User: How does a nanobody grip a helical surface where greasy side chains lie among charged glutamates? My target is a protein adenylyltransferase from the Bacteroidota/Chlorobiota group.

Target: MSKYTTNEEESQCLPNRLGLTRPGEIAEAEFEGFLLAEIMLTETLTTATRFDCQYIRNIHKLALKELYTFAGRYRTVNMSKGGFLFPSALFIPQSMQFFEDEILKKLPDTYPDKASLAKDVAIVHGELLFIHPFREGNGRTARILANLMVRKQGYEGLRFDKIHFRDYVVAVQRVSEKNYLPMQRIIETIF

Starting nanobody: QLQLVESGGGLVQAGGSMRLSCAASGSIRKKVFGWHRQAPGKQRELVAAIGNVISLYDDSVKGRFTISRDNTKNTVYLQMNSLKVEDTAVYYCARLDRGPRFYKYWGQGTQVTVSS

Folding the sequences together gives this model.
């Protein structure tokens, strides 16, 4: 996975609570954290579960609290990846609040079919990836949220391992224009 | 296929301690495991999980239970301290996995009974 470029440091490894210095060890800890978090959150998921900003921060916190002190907190550094500049860290709290008020709070409790669910999953997934609110773990947090959205409706999780990466990157970029159709098509194919 | 056998359950007084063991038929290296429990009339719930580096706990047992592993003995443990009557359940060890469907191998379970 490509590393972010930041305005405060250029480092191969983020500082961590476990003193890990090898990228392979850090990758293993992150993998385990997100796996265990997804399992625990899936087991506590009910039809009453609401996906708000606090819930999203809790996914990130549960996954990374043993590894990073920033677990569950929005980033305070500006970031870019592959030449793409993510929104300014200064505006992350405001952007996440707008996302909650205009999208997350308006999600229906139930969906009549996969197509209507896939549309909202694509909007939520794309917007969260675009805002990119965390120092690290944005992709995995967004994918866990997408899986929890579909599992709440009684579907099995999404097959993100089947996504063609280039199409996925393009789909995220199109969200900047509020064009969610590329992401929706991807979500529909991985059900 | 990995087989799991739980042991170490029994009767214990409230406030007491007990250690459960989960012996695997093969290597547990790089695999992730959980201890679940099922009380009478309740759904099975995950109480603790362990990877190679990370351990997580349900809030109801945090601070009282410790999950651990010994890769040379292919065994996962659950140390249970300060036991309460509500900890009474059949305890199951399971291999946890990732993907759209969580893939679990279950042991037969071991009964833990906490008396007042």
């Amino acid at each position: 996975m490509s590393k972010y470029t930041t305005n405060e440091e250029e480092s191969q490894c983020l500082p961590n609570r476990l003193g890990l210095t090898r990228p392979g060890e850090i990758a293993e800890a992150e993998f385990e954290g997100f796996l265990l978090a997804e399992i625990m959150l899936t087991e506590t998921l009910t039809t009453a579960t609401r996906f708000d900003c606090q819930y999203i921060r809790n996914i990130h916190k549960l996954a990374l609290k043993e590894l990073y002190t920033f677990a569950g907190r929005y980033r305070t550094v500006n970031m870019s990846k592959g030449g793409f500049l993510f929104p300014s860290a200064l505006f992350i709290p405001q952007s996440m609040q707008f996302f909650e008020d205009e999208i997350l709070k308006k999600l229906p409790d139930t969906y009549p079919d996969k197509a209507s669910l896939a549309k909202d999953v694509a909007i939520v997934h794309g917007e969260l990836l675009f805002i990119h609110p965390f120092r690290e773990g944005n992709g995995r947090t967004a994918r866990i949220l997408a899986n929890l959205m579909v599992r709440k409706q009684g579907y099995e999780g999404l097959r993100f391992d089947k996504i063609h990466f280039r199409d996925y990157v393009v789909a995220v970029q199109r969200v900047s224009e509020k064009n969610y159709l590329p992401m929706q098509r991807i979500i529909e194919t991985i059900f | 296929q990995l087989q799991l056998v739980e042991s170490g359950g029994g009767l214990v007084q409230a406030g007491g301690s007990m250690r459960l063991s989960c012996a695997a038929s093969g290597s547990i290296r790089k695999k992730v495991f959980g201890w679940h429990r099922q009380a009478p009339g309740k759904q099975r719930e995950l109480v603790a999980a362990i990877g190679n580096v990370i351990s997580l706990y349900d809030d109801s047992v945090k601070g009282r239970f410790t999950i651990s592993r010994d890769n040379t003995k292919n065994t996962v443990y659950l140390q249970m301290n300060s036991l309460k009557v509500e900890d009474t359940a059949v305890y199951y060890c399971a291999r946890l996995d990732r993907g759209p469907r969580f893939y679990k191998y279950w042991g037969q379970g071991t009964q833990v009974t906490v008396s007042s």

Reply: It has to cover nonpolar surface while leaving the charges partners or water. Initially, binder CDR2 lies along target Glu28 to Met40, CDR3 meets target Leu35, Ile39 and Thr42, and the framework reaches target Glu43. All structures and outcomes here are computed, not measured.

Numbering is sequential along each chain, not an antibody scheme. Edits are in the binder, and each variant is compared with the parent, the best design so far.

User: How would L96N+D97Y change the interaction?

Reply: It is predicted to change little, so the parent stays. In CDR3, Asn96 meets target Ile39 as leucine does, while binder Tyr97 finds no steady partner.

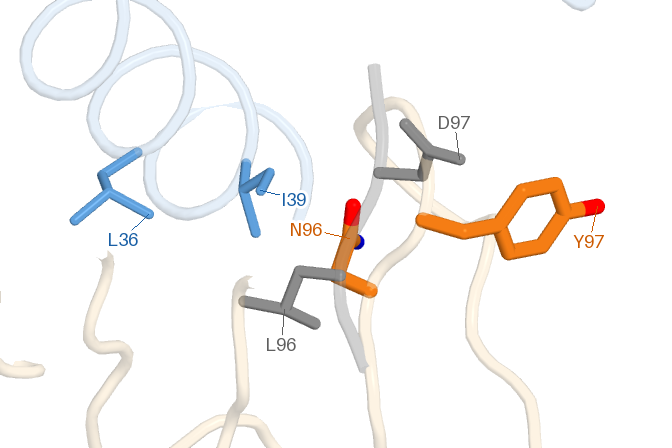
L96N+D97Y near target Leu36 and Ile39, with old side chains gray, new ones orange and target residues blue. In every panel, a dashed line is a polar contact in that particular model; some don't hold up in repeat predictions, and the text doesn't count them.

User: Would swapping the parent for P100G improve our hit?

Reply: No, the predicted move is lateral. Binder Pro100 only grazes target Arg151 and Glu156, so glycine seems to have little contact to lose.

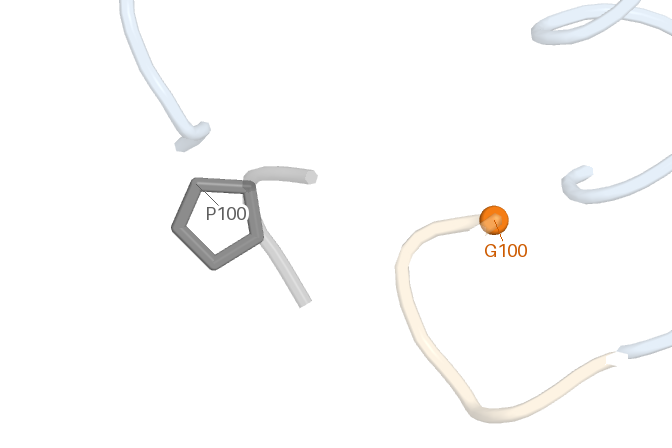
P100G, with the old binder laid onto the new pose and no target residue close enough to draw.

User: Which binds more tightly, N52T+P100G or the parent?

Reply: The parent, by prediction. Binder Asn52 hydrogen-bonds to target Glu28, whereas threonine's side chain bonds to target Glu32 instead. Since P100G alone is neutral, N52T is the likelier cause.

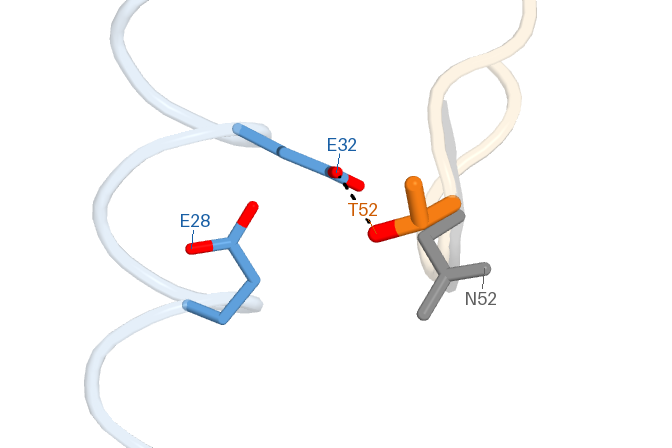
N52T with target Glu28 and Glu32.

User: Is binding preserved in D97Y+R101K?

Reply: Preserved and improved, the predictions say, and this becomes the parent. Binder Arg101 has no steady partner, but lysine forms a salt bridge with target Glu156. Binder Tyr97, like the aspartate, only skims the target. The charge pair plausibly helps, though R101K is not tested alone.

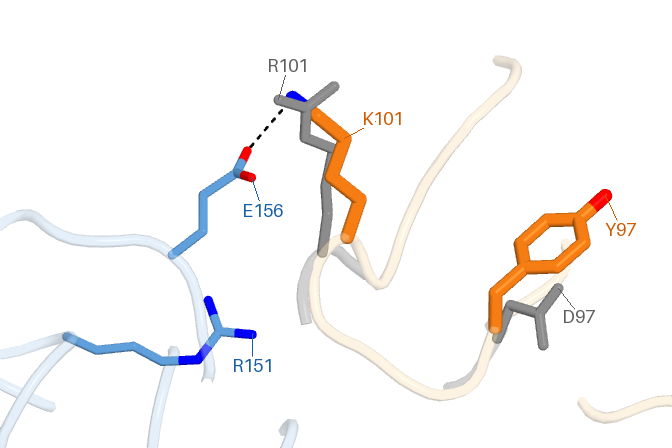
D97Y+R101K with target Arg151 and Glu156.

User: What would N52T+F102L do to the interaction?

Reply: It is predicted to weaken it greatly. Binder Thr52 bonds to target Glu28 and Glu32, and binder Leu102 keeps phenylalanine's partners. Binder Ile54 loses target Gly33 and Leu36, but the contacts hardly explain so large a drop.

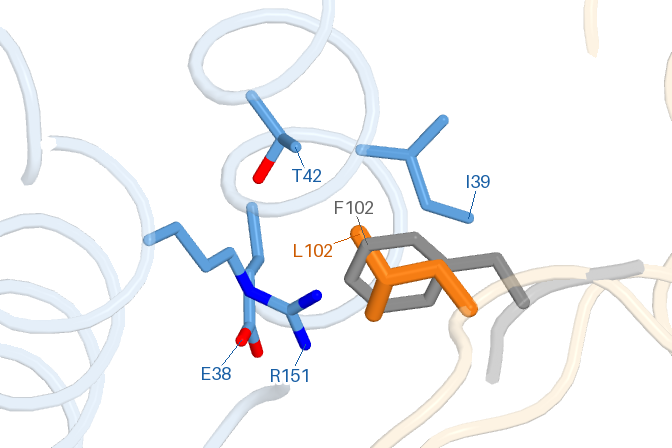
F102L with target Glu38, Ile39, Thr42 and Arg151.

User: Would S55A+F102L be an upgrade?

Reply: No, a predicted setback. Binder Ala55 gives up serine's faint contact with target Leu36 and Glu66, and binder Leu102 loses target Glu38. Either edit could contribute.

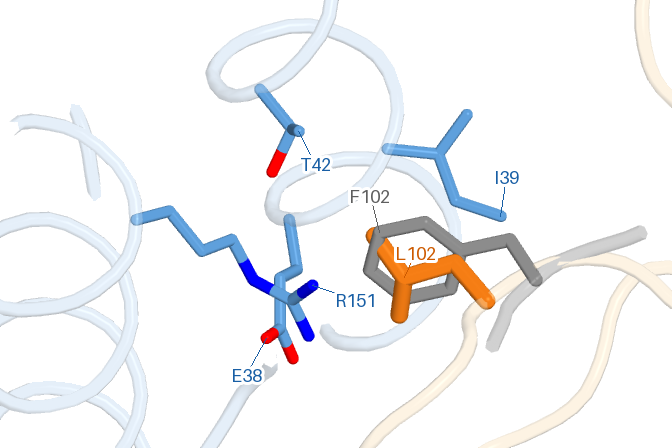
F102L beside target Glu38, Ile39, Thr42 and Arg151.

User: Compare P100G with the current parent: which holds tighter?

Reply: The parent is expected to. Binder Pro100 now rests against target Gly157, its backbone bonded to target Arg151, and glycine loses both contacts. Proline's rigidity may matter in this loop arrangement.

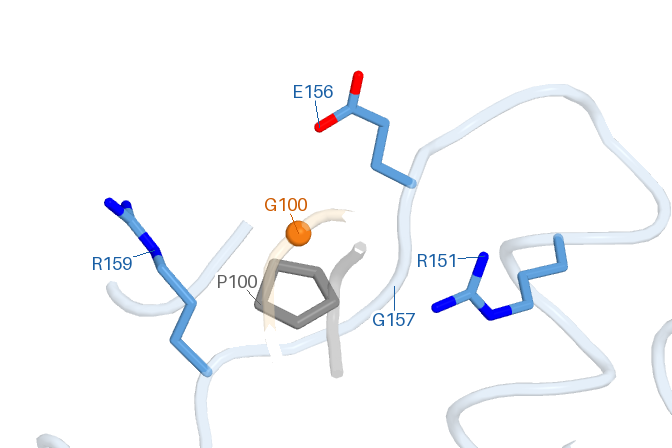
P100G with target Arg151, Glu156, Gly157 and Arg159.

User: Does binding hold up with F102L alone?

Reply: No, predicted binding is reduced. Leucine still meets target Glu38, Ile39, Thr42 and Arg151, but binder Ile54 and Pro100 lose contacts. The larger ring may help seat this parent.

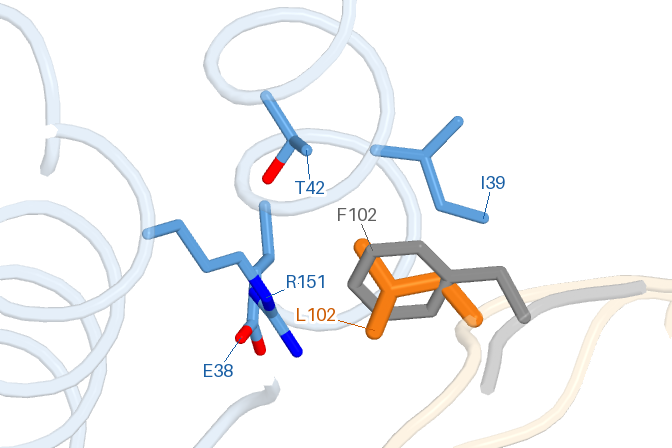
F102L among target Glu38, Ile39, Thr42 and Arg151.

User: How would Y57M+F102W affect the interaction?

Reply: It would weaken it, by prediction. Binder Trp102 loses target Arg151, while binder position 57 stays at the fringe of target Met40. Tryptophan may fit less well, but the edits aren't separated.

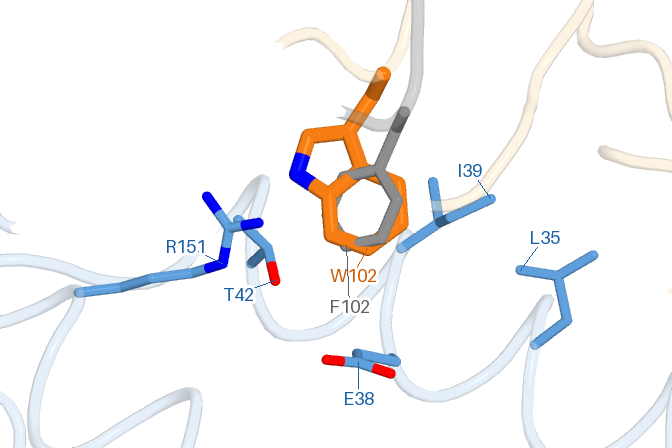
F102W with target Leu35, Glu38, Ile39, Thr42 and Arg151.

User: Would moving to L56I+L96N improve our hit?

Reply: No, it is a computed step back. Binder Ile56 adds target Ala37 and Met40, and binder Asn96 still meets target Ile39, yet binder Val32, Ala49 and Arg98 lose packing. Local gains may come at a cost elsewhere.

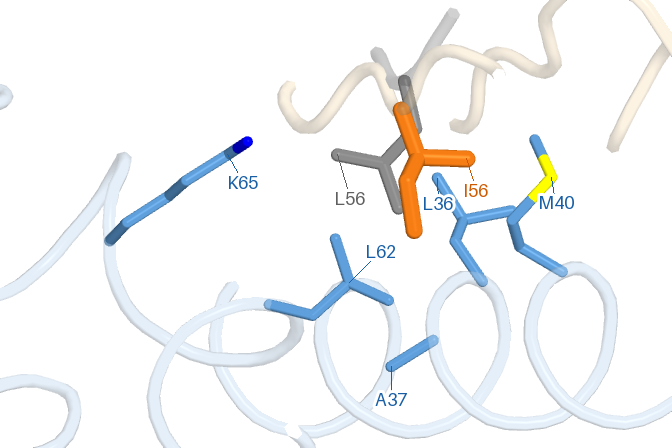
L56I with target Leu36, Ala37, Met40, Leu62 and Lys65.

User: Which is the tighter binder, V53Y or the parent?

Reply: V53Y is predicted to be, and it becomes the parent. In CDR2, tyrosine keeps valine's contact with target Ala29 and backbone bond to target Glu32, and also reaches target Leu20, Glu25 and Glu28. Its ring probably covers surface that valine cannot, with a hydroxyl suited to polar surroundings.

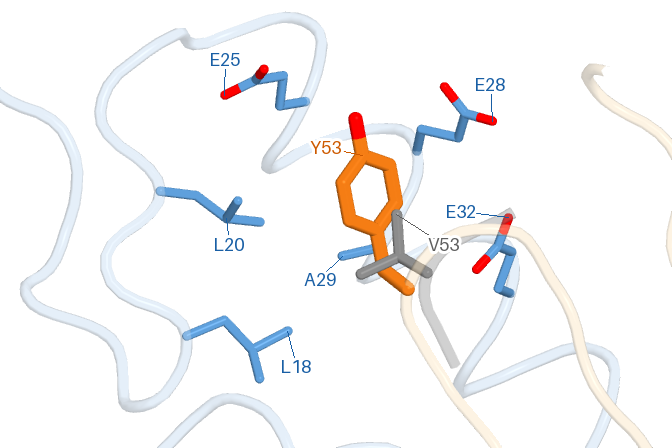
V53Y with target Leu20, Glu25, Glu28, Ala29 and Glu32.

User: Is binding preserved with K30G+F102L?

Reply: No, it drops in the prediction. Binder position 30, in CDR1, only brushes target Glu28 either way, and binder Leu102 keeps the same partners. The contacts explain little, though the result matches F102L alone.

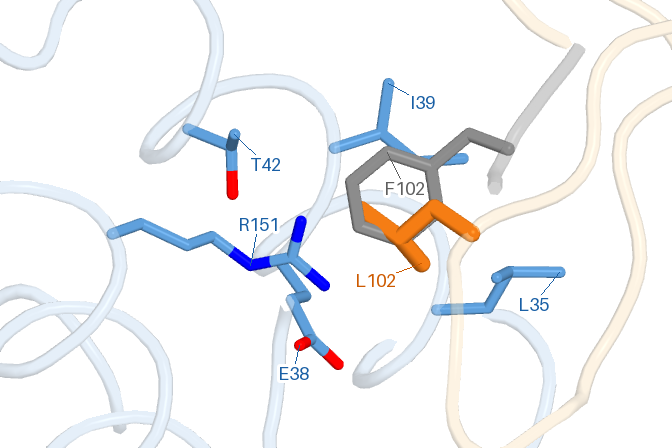
F102L with target Leu35, Glu38, Ile39, Thr42 and Arg151.

User: How would G51L+R98L change the interaction?

Reply: It is expected to strengthen it, and both edits are carried forward. Binder Gly51 and Arg98 hardly reach the target, whereas Leu51 lies against target Glu32 and Leu98 against target Leu35, Glu38 and Ile39. Added nonpolar packing probably outweighs binder Asn52's lost bond to target Glu28, though neither leucine can be credited alone.

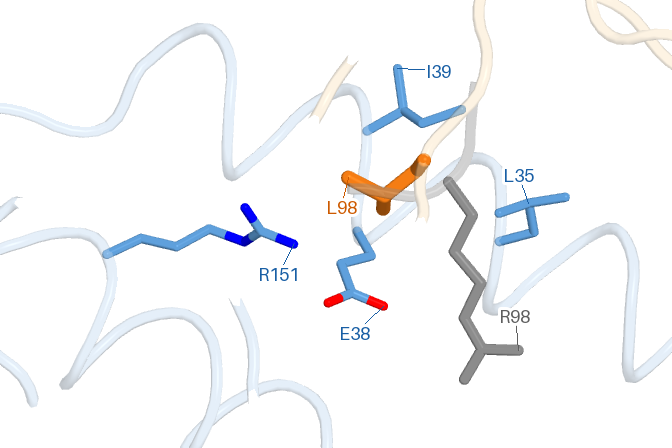
R98L with target Leu35, Glu38, Ile39 and Arg151, the old binder laid onto the new pose.

User: Would P100G+F102L improve on this parent?

Reply: No, it is a sideways move in the predictions. Binder Gly100 loses target Arg159 but keeps backbone bonds to target Arg151 and Gly157; binder Leu102 retains target Ile39, Thr42 and Glu43. Binder Lys101 loses its salt bridge without evident cost. Each edit hurts an earlier parent, so the leucines at 51 and 98 may make this one more forgiving.

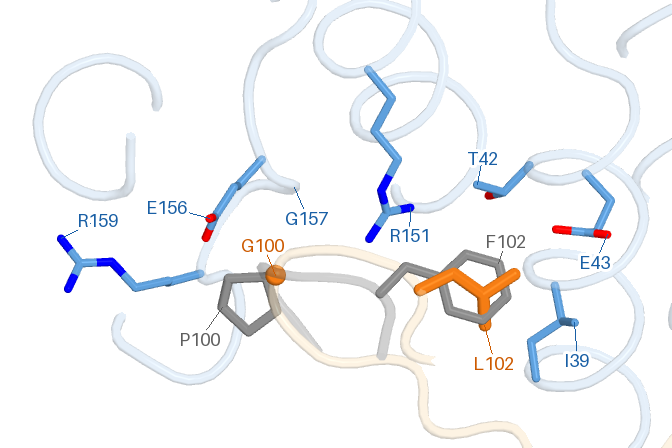
P100G+F102L with target Ile39, Thr42, Glu43, Arg151, Gly157 and Arg159.

User: Between I54Q and the parent, which binds more tightly?

Reply: Neither; their predicted binding looks equivalent. Binder Gln54 gives up packing against target Gly33, Leu36 and Glu66, but bonds to target Ala29's backbone, which may compensate. Its own backbone still bonds to target Glu32.

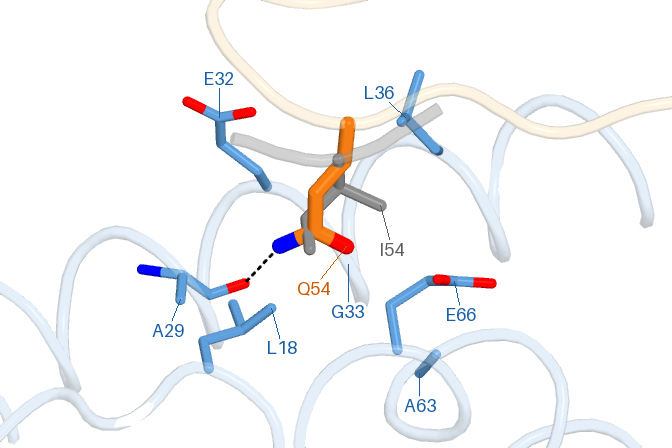
I54Q with target Ala29, Glu32, Gly33, Leu36 and Glu66.

User: Does Y53K+P100G preserve binding?

Reply: No, modelled binding falls. Despite the nearby glutamates, binder Lys53 loses tyrosine's broad packing, and binder positions 52 to 54 lose their backbone bonds to target Glu32. Binder Gly100 keeps its backbone bonds, which points toward Y53K.

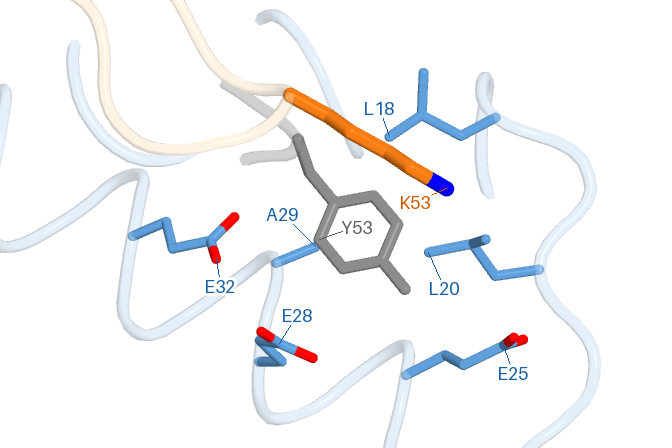
Y53K with target Leu20, Glu25, Glu28, Ala29 and Glu32.

User: How would I50V+D58E alter the interaction?

Reply: Likely not at all, according to the prediction. Both conservative CDR2 edits remain peripheral, with binder position 50 grazing target Leu36 and 58 grazing target Met40.

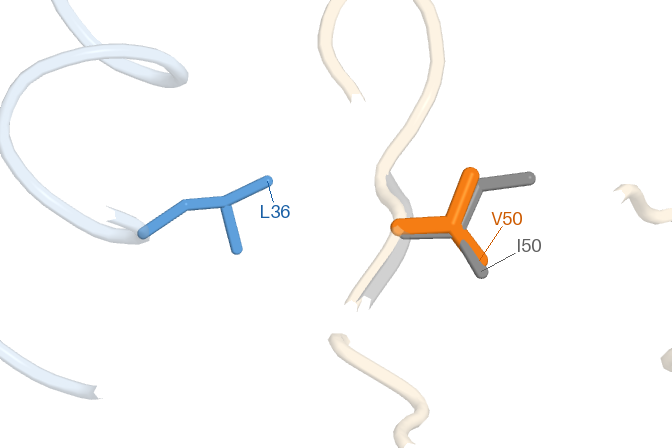
I50V with target Leu36.

User: Would trading this parent for S55A+F102L help?

Reply: No, it is predicted to be level. Binder Ala55 stays marginal, and binder Leu102 keeps target Ile39, Thr42 and Glu43. The same pair hurts an earlier parent, so its effect depends on the surrounding sequence.

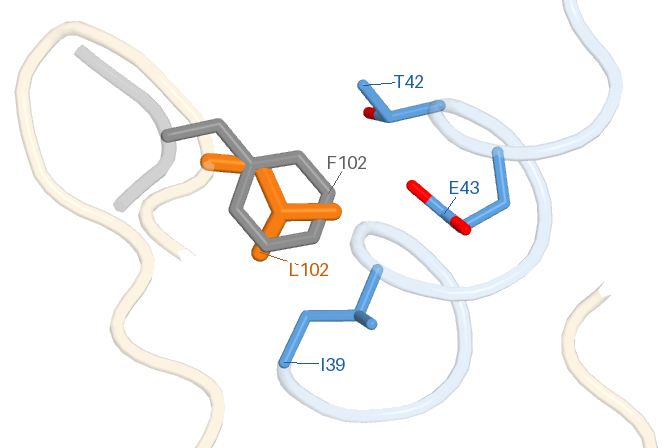
F102L with target Ile39, Thr42 and Glu43.

User: Which design comes out best, and what does this target want?

Reply: The best carries G51L+V53Y+D97Y+R98L+R101K and is predicted to bind far better than the start, with a confidently modelled interface.

Final nanobody: QLQLVESGGGLVQAGGSMRLSCAASGSIRKKVFGWHRQAPGKQRELVAAILNYISLYDDSVKGRFTISRDNTKNTVYLQMNSLKVEDTAVYYCARLYLGPKFYKYWGQGTQVTVSS

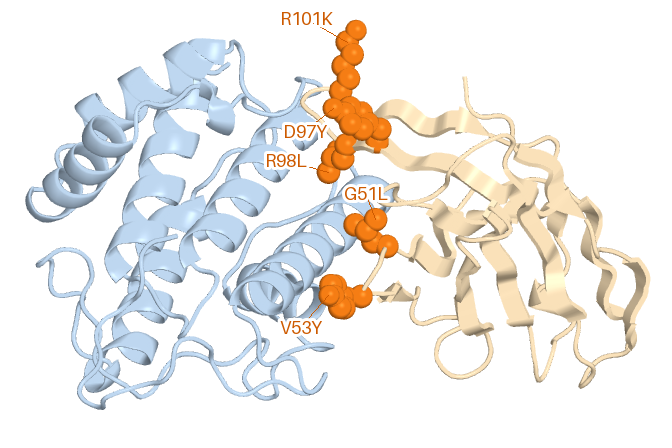
The final complex, target pale blue and binder pale orange, with side chains that differ from the start as orange spheres.

The predictions favor nonpolar cover along the target helix, secured by polar bonds. In CDR2, that means an aromatic Tyr53 reaching toward target Leu20, leucines at 51 and 56, and backbone bonds from 52 to 54 onto target Glu32. Binder position 54 accepts isoleucine or glutamine.

In CDR3, they favor Leu96, Leu98 and Phe102 around target Ile39, with the loop's backbone bonded to target Arg151 and Gly157. Binder Lys101 pairs with target Glu156, though that bridge appears dispensable in the final design, and binder His36 and Lys104 engage target Glu43.

The predictions argue against threonine at binder position 52, lysine at 53, and the pairs Y57M+F102W and L56I+L96N, although none of these edits is tested alone. Binder Pro100 and Phe102 remain the safer choices: replacing them is tolerated in some parents, costly in others, and never a predicted gain.